Target, the putative mRNA interferase YoeB from Bacteroidota: MSFGFTSQFKKDFKKLKSENSKLSSKVMELLFSIEDCLNRPLEGIGQPELLKGNLARCYSRRINQKHRLIYTYSSKDKIELISCYGHYSDK

Starting binder, a nanobody: EVQLQESGGGLVQAGGSLRLSCAASGRLLILYGMGWFRQAPGKEREFVAEILLIVDETYYADSVKGRFTISRDNAKNTVYLQMNSLKPEDTAVYYCAAVRVGPNYIIYWGQGTQVTVSS

A model of the two together, with the target as the first chain:
């Protein structure tokens, strides 16, 4: 019943906060929704989706037009937060 | 829902040290920050120290800088306040606070723990 934070996620979060605190607040709203939807990973705000290809087994939720929250489930109730700056589809 | 469990208060002589603990409990907790406030008799509650849990950034009131250290347990929503070089002026009820940002801004308060610093 926990969230893990990668160093990339921490960098991204600070960057969002410094650019526009509403974006970092949106990230927190998405984390709240993930917590509420533990057994229903494709429900909640931010248009959750399961990614394919190089990001397989990662989930995405929309922060805004430019930014996505990327995360994965490392176990049933452990979630690893990977990144929240930029958009994965440009890769 | 978040509940805060405080511990570690007590009586200590001036110049001594004390460590306060605050554990946040609840199903799948994500907290923006946790911190400590204090209230001396007849005074307003004042900020002491805070840690922003997502980024591990800490902030201190000027009156405690260099003497108090806030830290966290990386495995759980628990924070500590290490209080060194205690002065009689530090005598107060110390309150833990936790902030959760979601659809609404929410602050959770502990019940407080008494710290008494004798001369």

The site was a largely helical surface with a hydrophobic core, including the target's F13, M28, L31 and F32, and F3 and F5 on an adjoining strand. Its K10, K14 and K17 formed a basic flank, and E29, E35 and D36 an acidic one. Numbering is sequential along each chain, with no antibody scheme. All structures and outcomes here were computed, not measured in an assay. Each trial edited the best design so far, called the incumbent.

## Trial 1: CDR1 charges

R27D, L31F and Y32D changed CDR1. R27 had grazed the target's E35 and the binder's L31 had grazed M28, while Y32 packed on F13 and M28 and hydrogen-bonded to K17. For binding, the set was predicted to be detrimental. No reliable pose emerged, but aspartate plausibly made a poor substitute for a ring lying on hydrophobic residues.

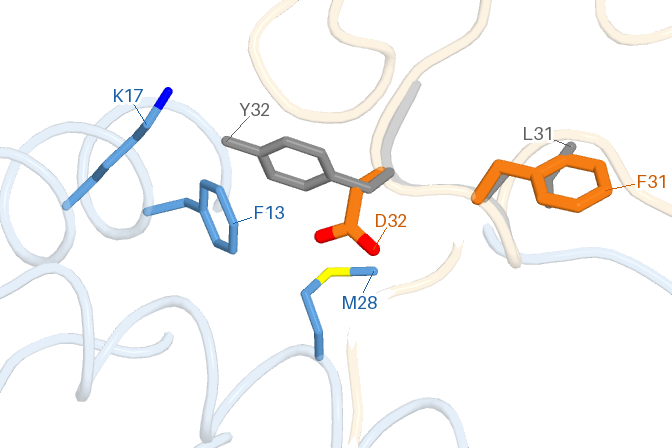
Y32D and L31F on the incumbent's pose near target F13, K17 and M28, with old side chains gray, new ones orange and target residues blue. Throughout, dashed lines are the polar contacts of just the one model drawn; the discussion ignores those that don't recur across predictions.

## Trial 2: Three CDR1 neighbours

L28I, L29S and I30L came next. L28 had rested on the target's M1 and E35, and I30 on its F3 and L31; the backbones of L29 and I30 hydrogen-bonded to E35. With these edits, the complex was expected to be less stable. The binder's placement was uncertain, leaving the cause unresolved.

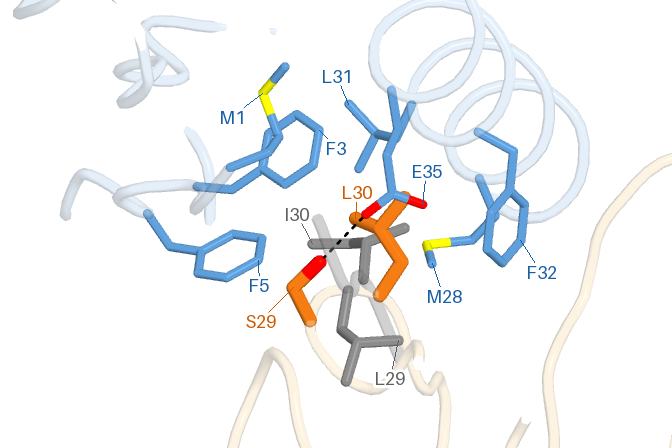
I30L and L29S near target F3, L31 and E35.

## Trial 3: Beside the lysines

G26Q altered a CDR1 residue without steady contact, and V55T and E57L altered CDR2. V55 had packed on the target's F13 and K14, and E57 formed a salt bridge with K14. The variant was predicted to be a poorer binder than the incumbent. It had no dependable pose; a hydroxyl beside F13 and the missing charge partner for K14 were both possible costs.

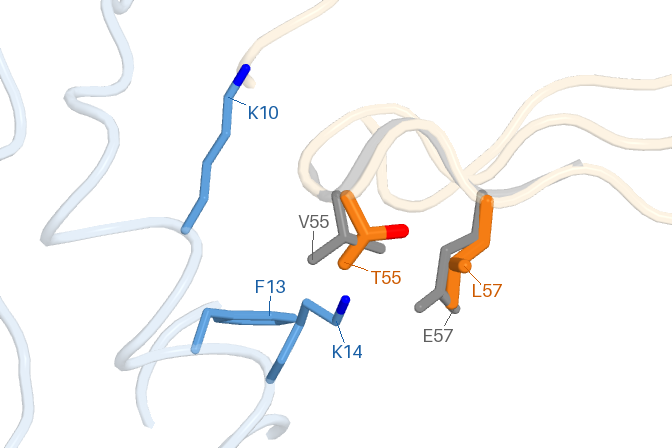
V55T and E57L on the incumbent's pose near target K10, F13 and K14.

## Trial 4: CDR1 and CDR3

L28E and Y32R were combined with G102F and P103T in CDR3. L28 had lain against the target's M1 and E35, and Y32 against F13, M28 and K17; G102 skimmed E29 and F32, and P103 packed on F32. Computed binding was weaker. The geometry was unsettled, though like charges could have repelled: binder E28 near target E35, and binder R32 near target K17.

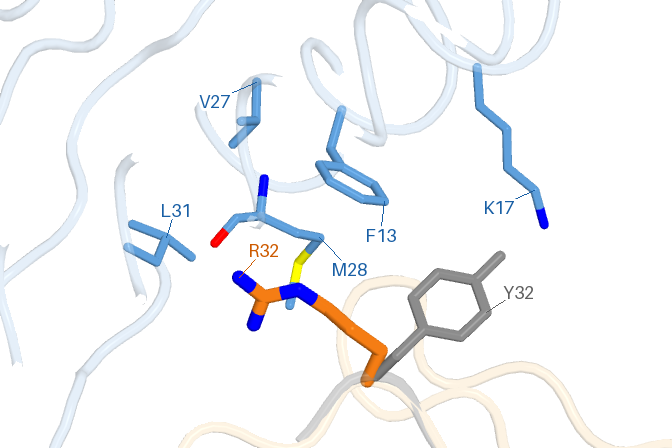
Y32R on the incumbent's pose near target F13, K17 and M28.

## Trial 5: Positions 28, 31 and 100

L28M, L31D and R100Y replaced the leucine at the target's M1 and E35, the leucine grazing M28, and a CDR3 arginine that packed on F32 and paired with E35. The target was predicted to be bound less well than by the incumbent. Without a trustworthy pose, one could only suspect the removed salt bridge or the acid near hydrophobic surface.

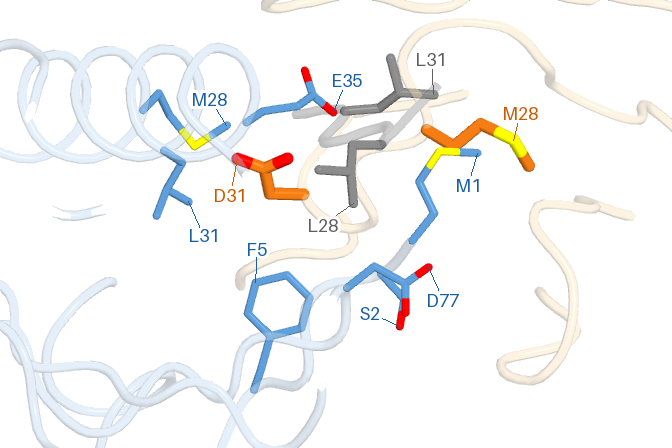
L28M and L31D on the incumbent's pose near target M1, M28 and E35.

## Trial 6: Positions 30, 31 and 102

The edits were I30V, L31K and G102N. I30 had packed on the target's F3 and L31, while the other two residues only brushed the target, at M28 and at E29 and F32 respectively. The modelled effect on binding was detrimental. No clear arrangement was found, although lysine may have been awkward beside the hydrophobic core.

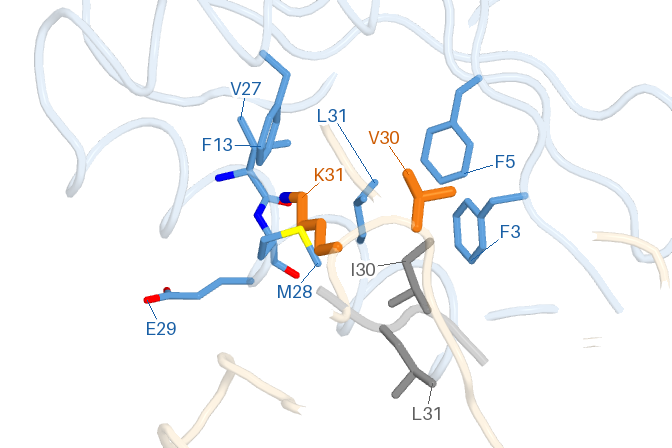
I30V and L31K on the incumbent's pose near target F3, M28 and L31.

## Trial 7: All three loops

L28I and L29S returned, with V55I and G102P. The old residues had met the target's M1 and E35 (L28), E35 (L29), F13 and K14 (V55) and, lightly, E29 and F32 (G102). The complex was predicted to be about as stable as before, and the incumbent stayed. The pose remained doubtful, but comparison with trial 2 suggested that the first two edits could be tolerated in different company.

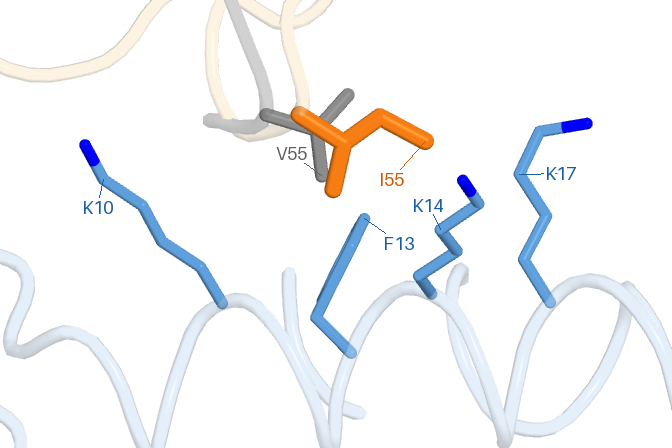
V55I near target K10, F13, K14 and K17.

## Trial 8: Two isoleucines

V55I enlarged the residue on the target's F13 and K14, and P103I replaced the proline on F32. The pair gave a likely better binder by prediction, and both were carried forward.

I55 kept the valine's partners, while I103 only grazed the target's E29. The pose shifted: binder R27 now packed on F32 and formed salt bridges with E35 and D36, while binder Y32 lost its packing on F13 and M28, and V101 its packing on M28. The new charge pairing may have outweighed those losses, but neither edit could be credited alone.

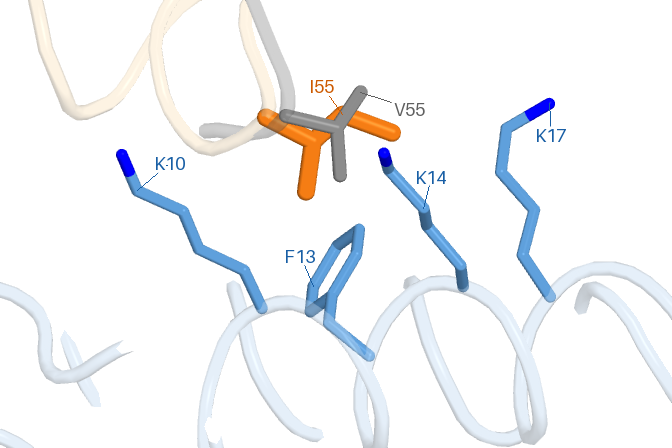
V55I beside target K10, F13, K14 and K17.

## Trial 9: Two hydroxyls and a leucine

L29S, I30T and V101L were made on the new incumbent. L29 now lacked steady contact, I30 sat on the target's F5, and V101 skimmed S25, M28 and E29. Computed binding was essentially unaltered, so the edits were dropped.

S29 packed on the target's F3 and hydrogen-bonded to E35, T30 lay on its L31 and F32, and L101 on S25 and M28. Losses may have offset this, as the binder's L28 left M1 and its L31 left the target's F3 and L31.

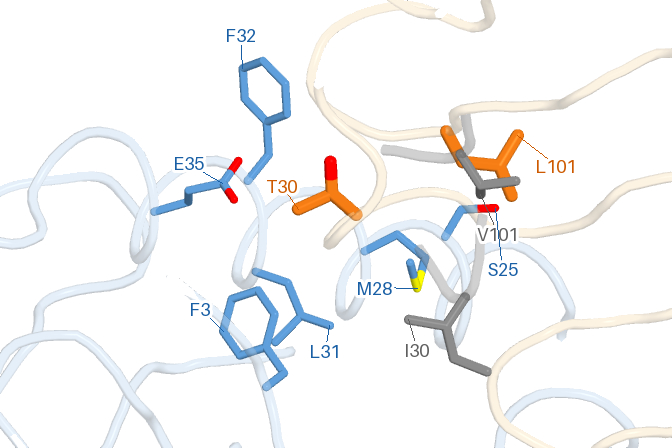
I30T and V101L near target S25, M28, L31 and F32, with the old binder laid onto the new pose.

## Trial 10: Two leucines and an arginine

L28M, L31T and R100P were tried together. L28 had packed on the target's M1 and F3, with a backbone hydrogen bond to E35. Binder L31 lay on target F3, L31, F32 and E35, and R100 on F32, paired with E29. The target was predicted to be bound far worse. The binder could not be placed reliably; shrinking a central leucine and removing a salt bridge were both plausible causes.

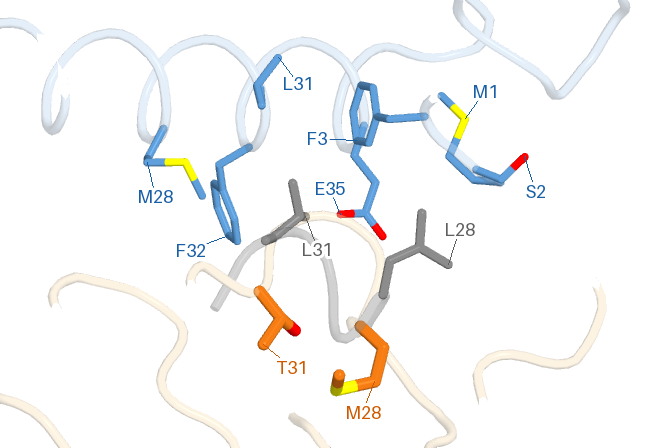
L31T and L28M near target M1, F3, L31, F32 and E35.

## Trial 11: Two threonines and a proline

L28T, I30T and G102P replaced the leucine at the target's M1, F3 and E35, the isoleucine on F5, and the glycine skimming S25 and E29. The set was predicted to be detrimental to binding. No firm pose appeared, though threonine probably offered less nonpolar surface to M1 and F3 than leucine had.

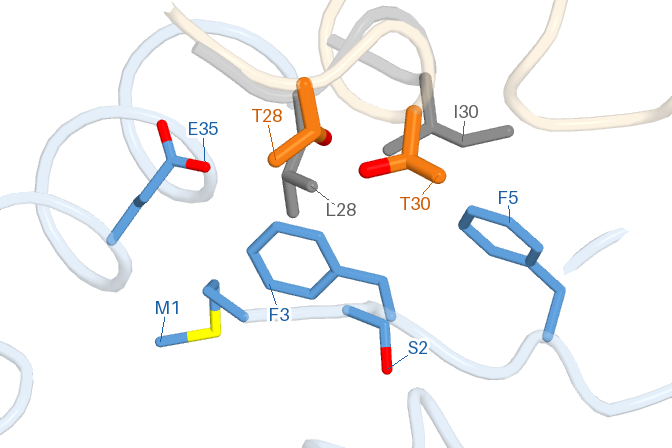
L28T and I30T near target M1, F3, F5 and E35.

## Trial 12: CDR2 and position 100

L52Q, I55T and R100T introduced neutral polar groups. L52 had brushed the target's F13 and K17, I55 packed on F13 and K14, and R100 engaged E29 and F32. The modelled complex was far less stable, with no convincing pose. Threonine at 55 had also accompanied a loss in trial 3, hinting that F13 preferred a nonpolar neighbour.

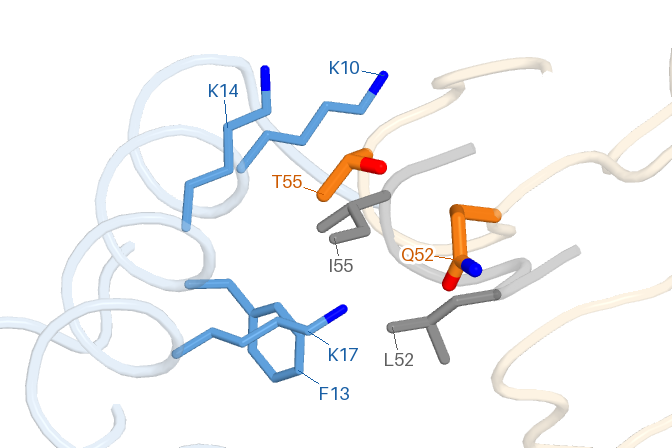
I55T and L52Q near target F13, K14 and K17.

## Trial 13: CDR1 and the CDR3 tip

L29S and I30T were paired with G102P and I103D. L29 had made no steady contact, I30 rested on the target's F5, G102 grazed S25 and E29, and I103 grazed E29. The variant was predicted to be a far better binder, and all four edits were kept.

The pose moved again. S29 met the target's F3 and hydrogen-bonded to E35, and T30 packed on its F3, L31, F32 and E35. P102 skimmed S25, while D103 lay against K22 and S25 and hydrogen-bonded to the latter. Binder R27 gained a hydrogen bond to the backbone of F32, and binder Y32 regained F13. Since the CDR1 pair had brought no gain in trial 9, the CDR3 pair probably mattered, perhaps by stiffening the loop and matching a polar surface.

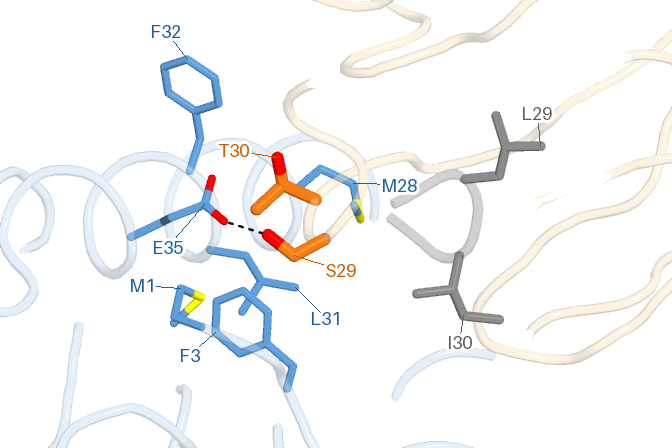
I30T and L29S near target F3, L31, F32 and E35, with the old binder laid onto the new pose.

## Trial 14: Three tyrosines and a serine

The edits were R27Y, E57Y, P102Y and N104S. R27 had engaged the target's F32, E35 and D36, E57 paired with K14, P102 brushed S25, and N104 hydrogen-bonded to E29. Computed binding was much weaker. No credible pose resulted, possibly because uncharged tyrosines could not replace the salt bridges on either flank.

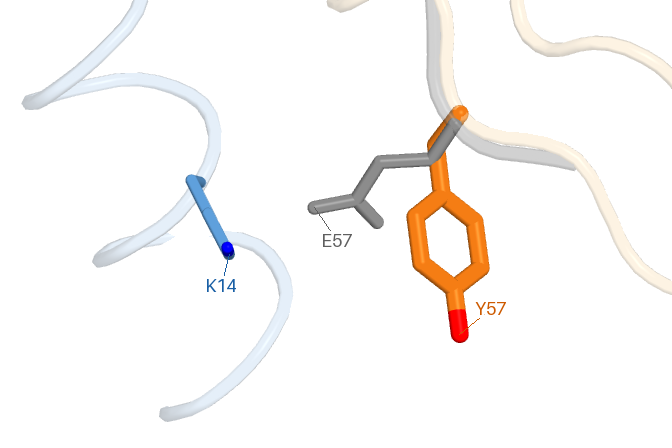
E57Y on the incumbent's pose near target K14.

## Trial 15: Along CDR3

V101L, N104T and I106P replaced a valine packed on the target's E29, an asparagine hydrogen-bonded to it, and an isoleucine without steady contact. The target was predicted to be bound better, and this became the incumbent.

L101 only grazed the target's S25, M28, E29 and F32, and T104 and P106 held no lasting contacts. Their neighbours moved: binder P102 packed on S24 and S25, and D103 switched its hydrogen bond from S25 to S21. A better-seated loop was the likely benefit, despite binder E57 losing its salt bridge to K14 and T30 leaving E35.

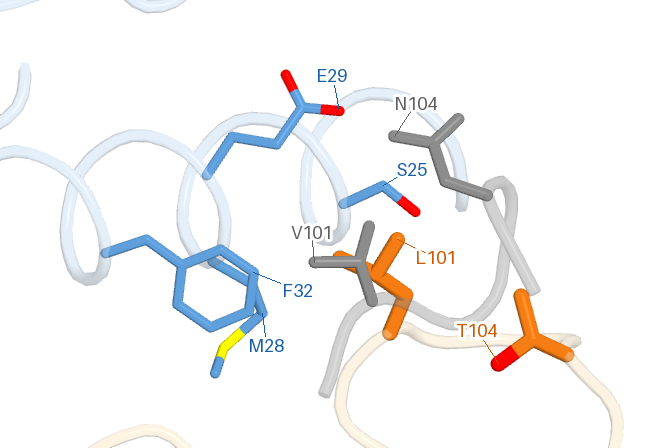
V101L and N104T near target S25, M28, E29 and F32.

## Trial 16: Outside the contact surface

G33S in CDR1, with V99R and I107D in CDR3, changed residues that had no steady target contact. The predicted effect on binding was beneficial, and all three were retained. The new side chains also stayed off the target, though binder T30 recovered its packing on E35. The contacts explained little; an effect on loop shape was possible.

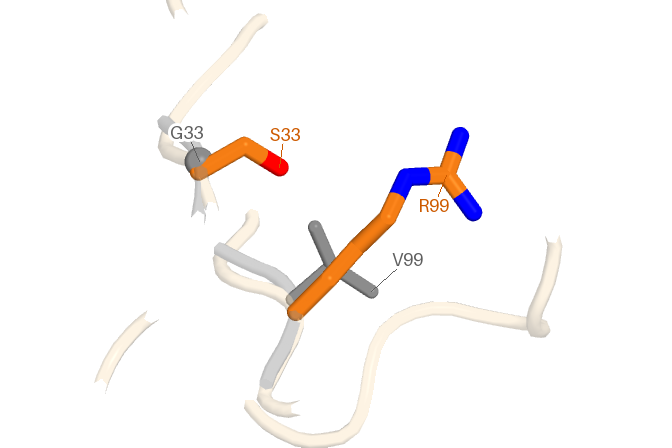
G33S and V99R, with no target residue close enough to draw.

## Trial 17: Two reversions

T30I and P102G restored starting residues. T30 had packed on the target's F3, L31, F32 and E35, and P102 on S24 and S25. The complex was expected to be about as stable as before, so the incumbent stood.

I30 lay on the target's F3, F5 and M28, and the backbones of G102 and D103 hydrogen-bonded to S25, while binder R27 lost its salt bridge with E35. Gains and losses apparently balanced.

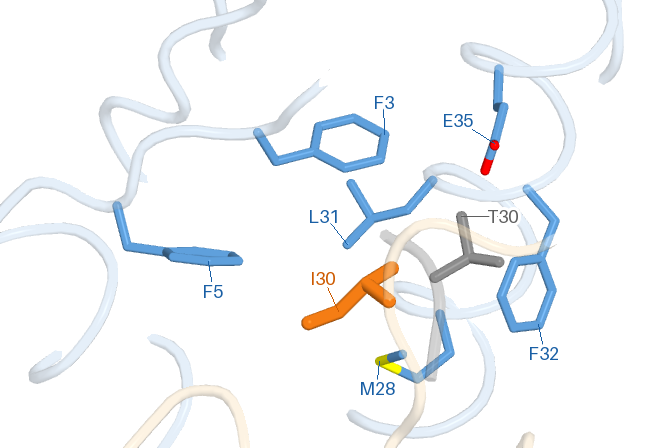
T30I near target F3, F5, M28, L31 and F32.

## Trial 18: One edit per loop

T30N, L52D and L101P replaced the threonine on the target's F3, L31, F32 and E35, a leucine now packed on K17, and the leucine now on S25. The variant was predicted to be a far poorer binder.

N30 retained only the target's F32. D52 formed a salt bridge with K17, and P101 packed on S25, M28 and E29, but binder I54 left F9, P102 left S24, and D103 lost its bond to S21. The new charge pair seemingly could not repay the lost packing.

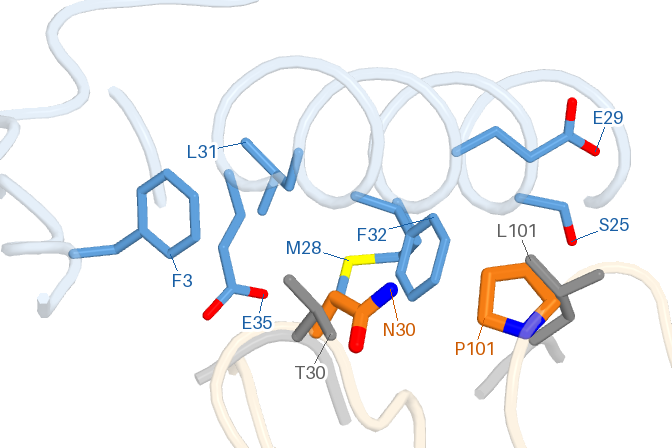
T30N and L101P near target S25, M28, E29 and F32.

## Trial 19: Positions 30, 101 and 106

T30L, L101S and P106V changed the threonine on the target's F3, L31, F32 and E35, the leucine on S25, and a proline without steady contact. Computed binding was weaker.

L30 spread across the target's F3, F5, M28, L31 and F32, and S101 hydrogen-bonded to S25. However, binder R27 lost its salt bridges to both E35 and D36, which may have cost more than the added packing returned.

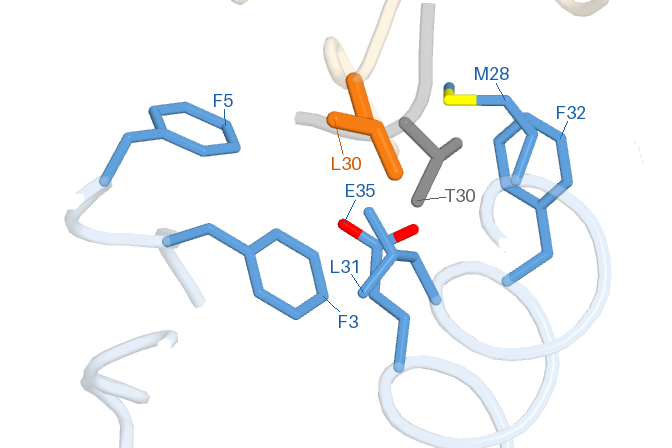
T30L near target F3, F5, M28, L31 and F32.

## What the target wants

The best design was that of trial 16, with a confidently modelled interface and predicted binding far better than the start. It carried L29S, I30T, G33S, V55I, V99R, V101L, G102P, P103D, N104T, I106P and I107D.

Its sequence: EVQLQESGGGLVQAGGSLRLSCAASGRLSTLYSMGWFRQAPGKEREFVAEILLIIDETYYADSVKGRFTISRDNAKNTVYLQMNSLKPEDTAVYYCAARRLPDTYPDYWGQGTQVTVSS

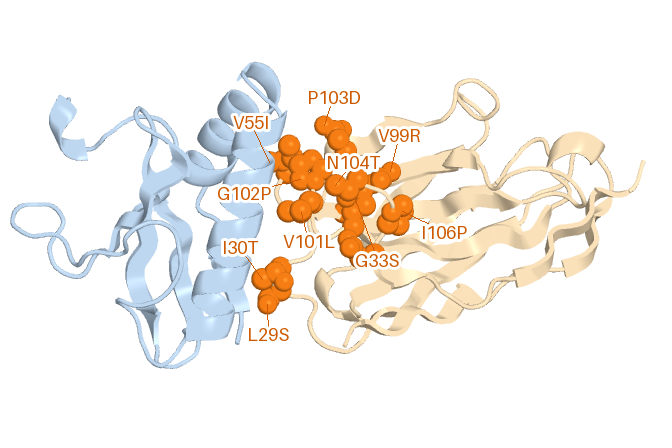
The final complex, with the target pale blue, the binder pale orange and side chains differing from the start as orange spheres.

Because edits came in groups, preferences at single positions remain inferences. The predictions favor covering the target's hydrophobic core with an aromatic at binder position 32, on F13 and M28, and aliphatic residues at 54 and 55, around F9 and F13. Position 30 suits a compact, branched side chain near F3: threonine, or isoleucine alongside G102.

On the acidic flank, they favor binder R27 reaching the target's E35 and D36, with S29 hydrogen-bonding to E35. On the basic flank, binder L52 packs on K17 and Y59 hydrogen-bonds to it. In CDR3, L101, P102 and a small polar D103 suit the target's S21, S24 and S25.

The predictions argue against charge at binder positions 31 and 32, polar replacements at 52 and 55, asparagine or leucine at 30, and removing R27 or R100. Above all, they disfavor gaining a local contact at the expense of the core packing or the salt bridges on the acidic flank.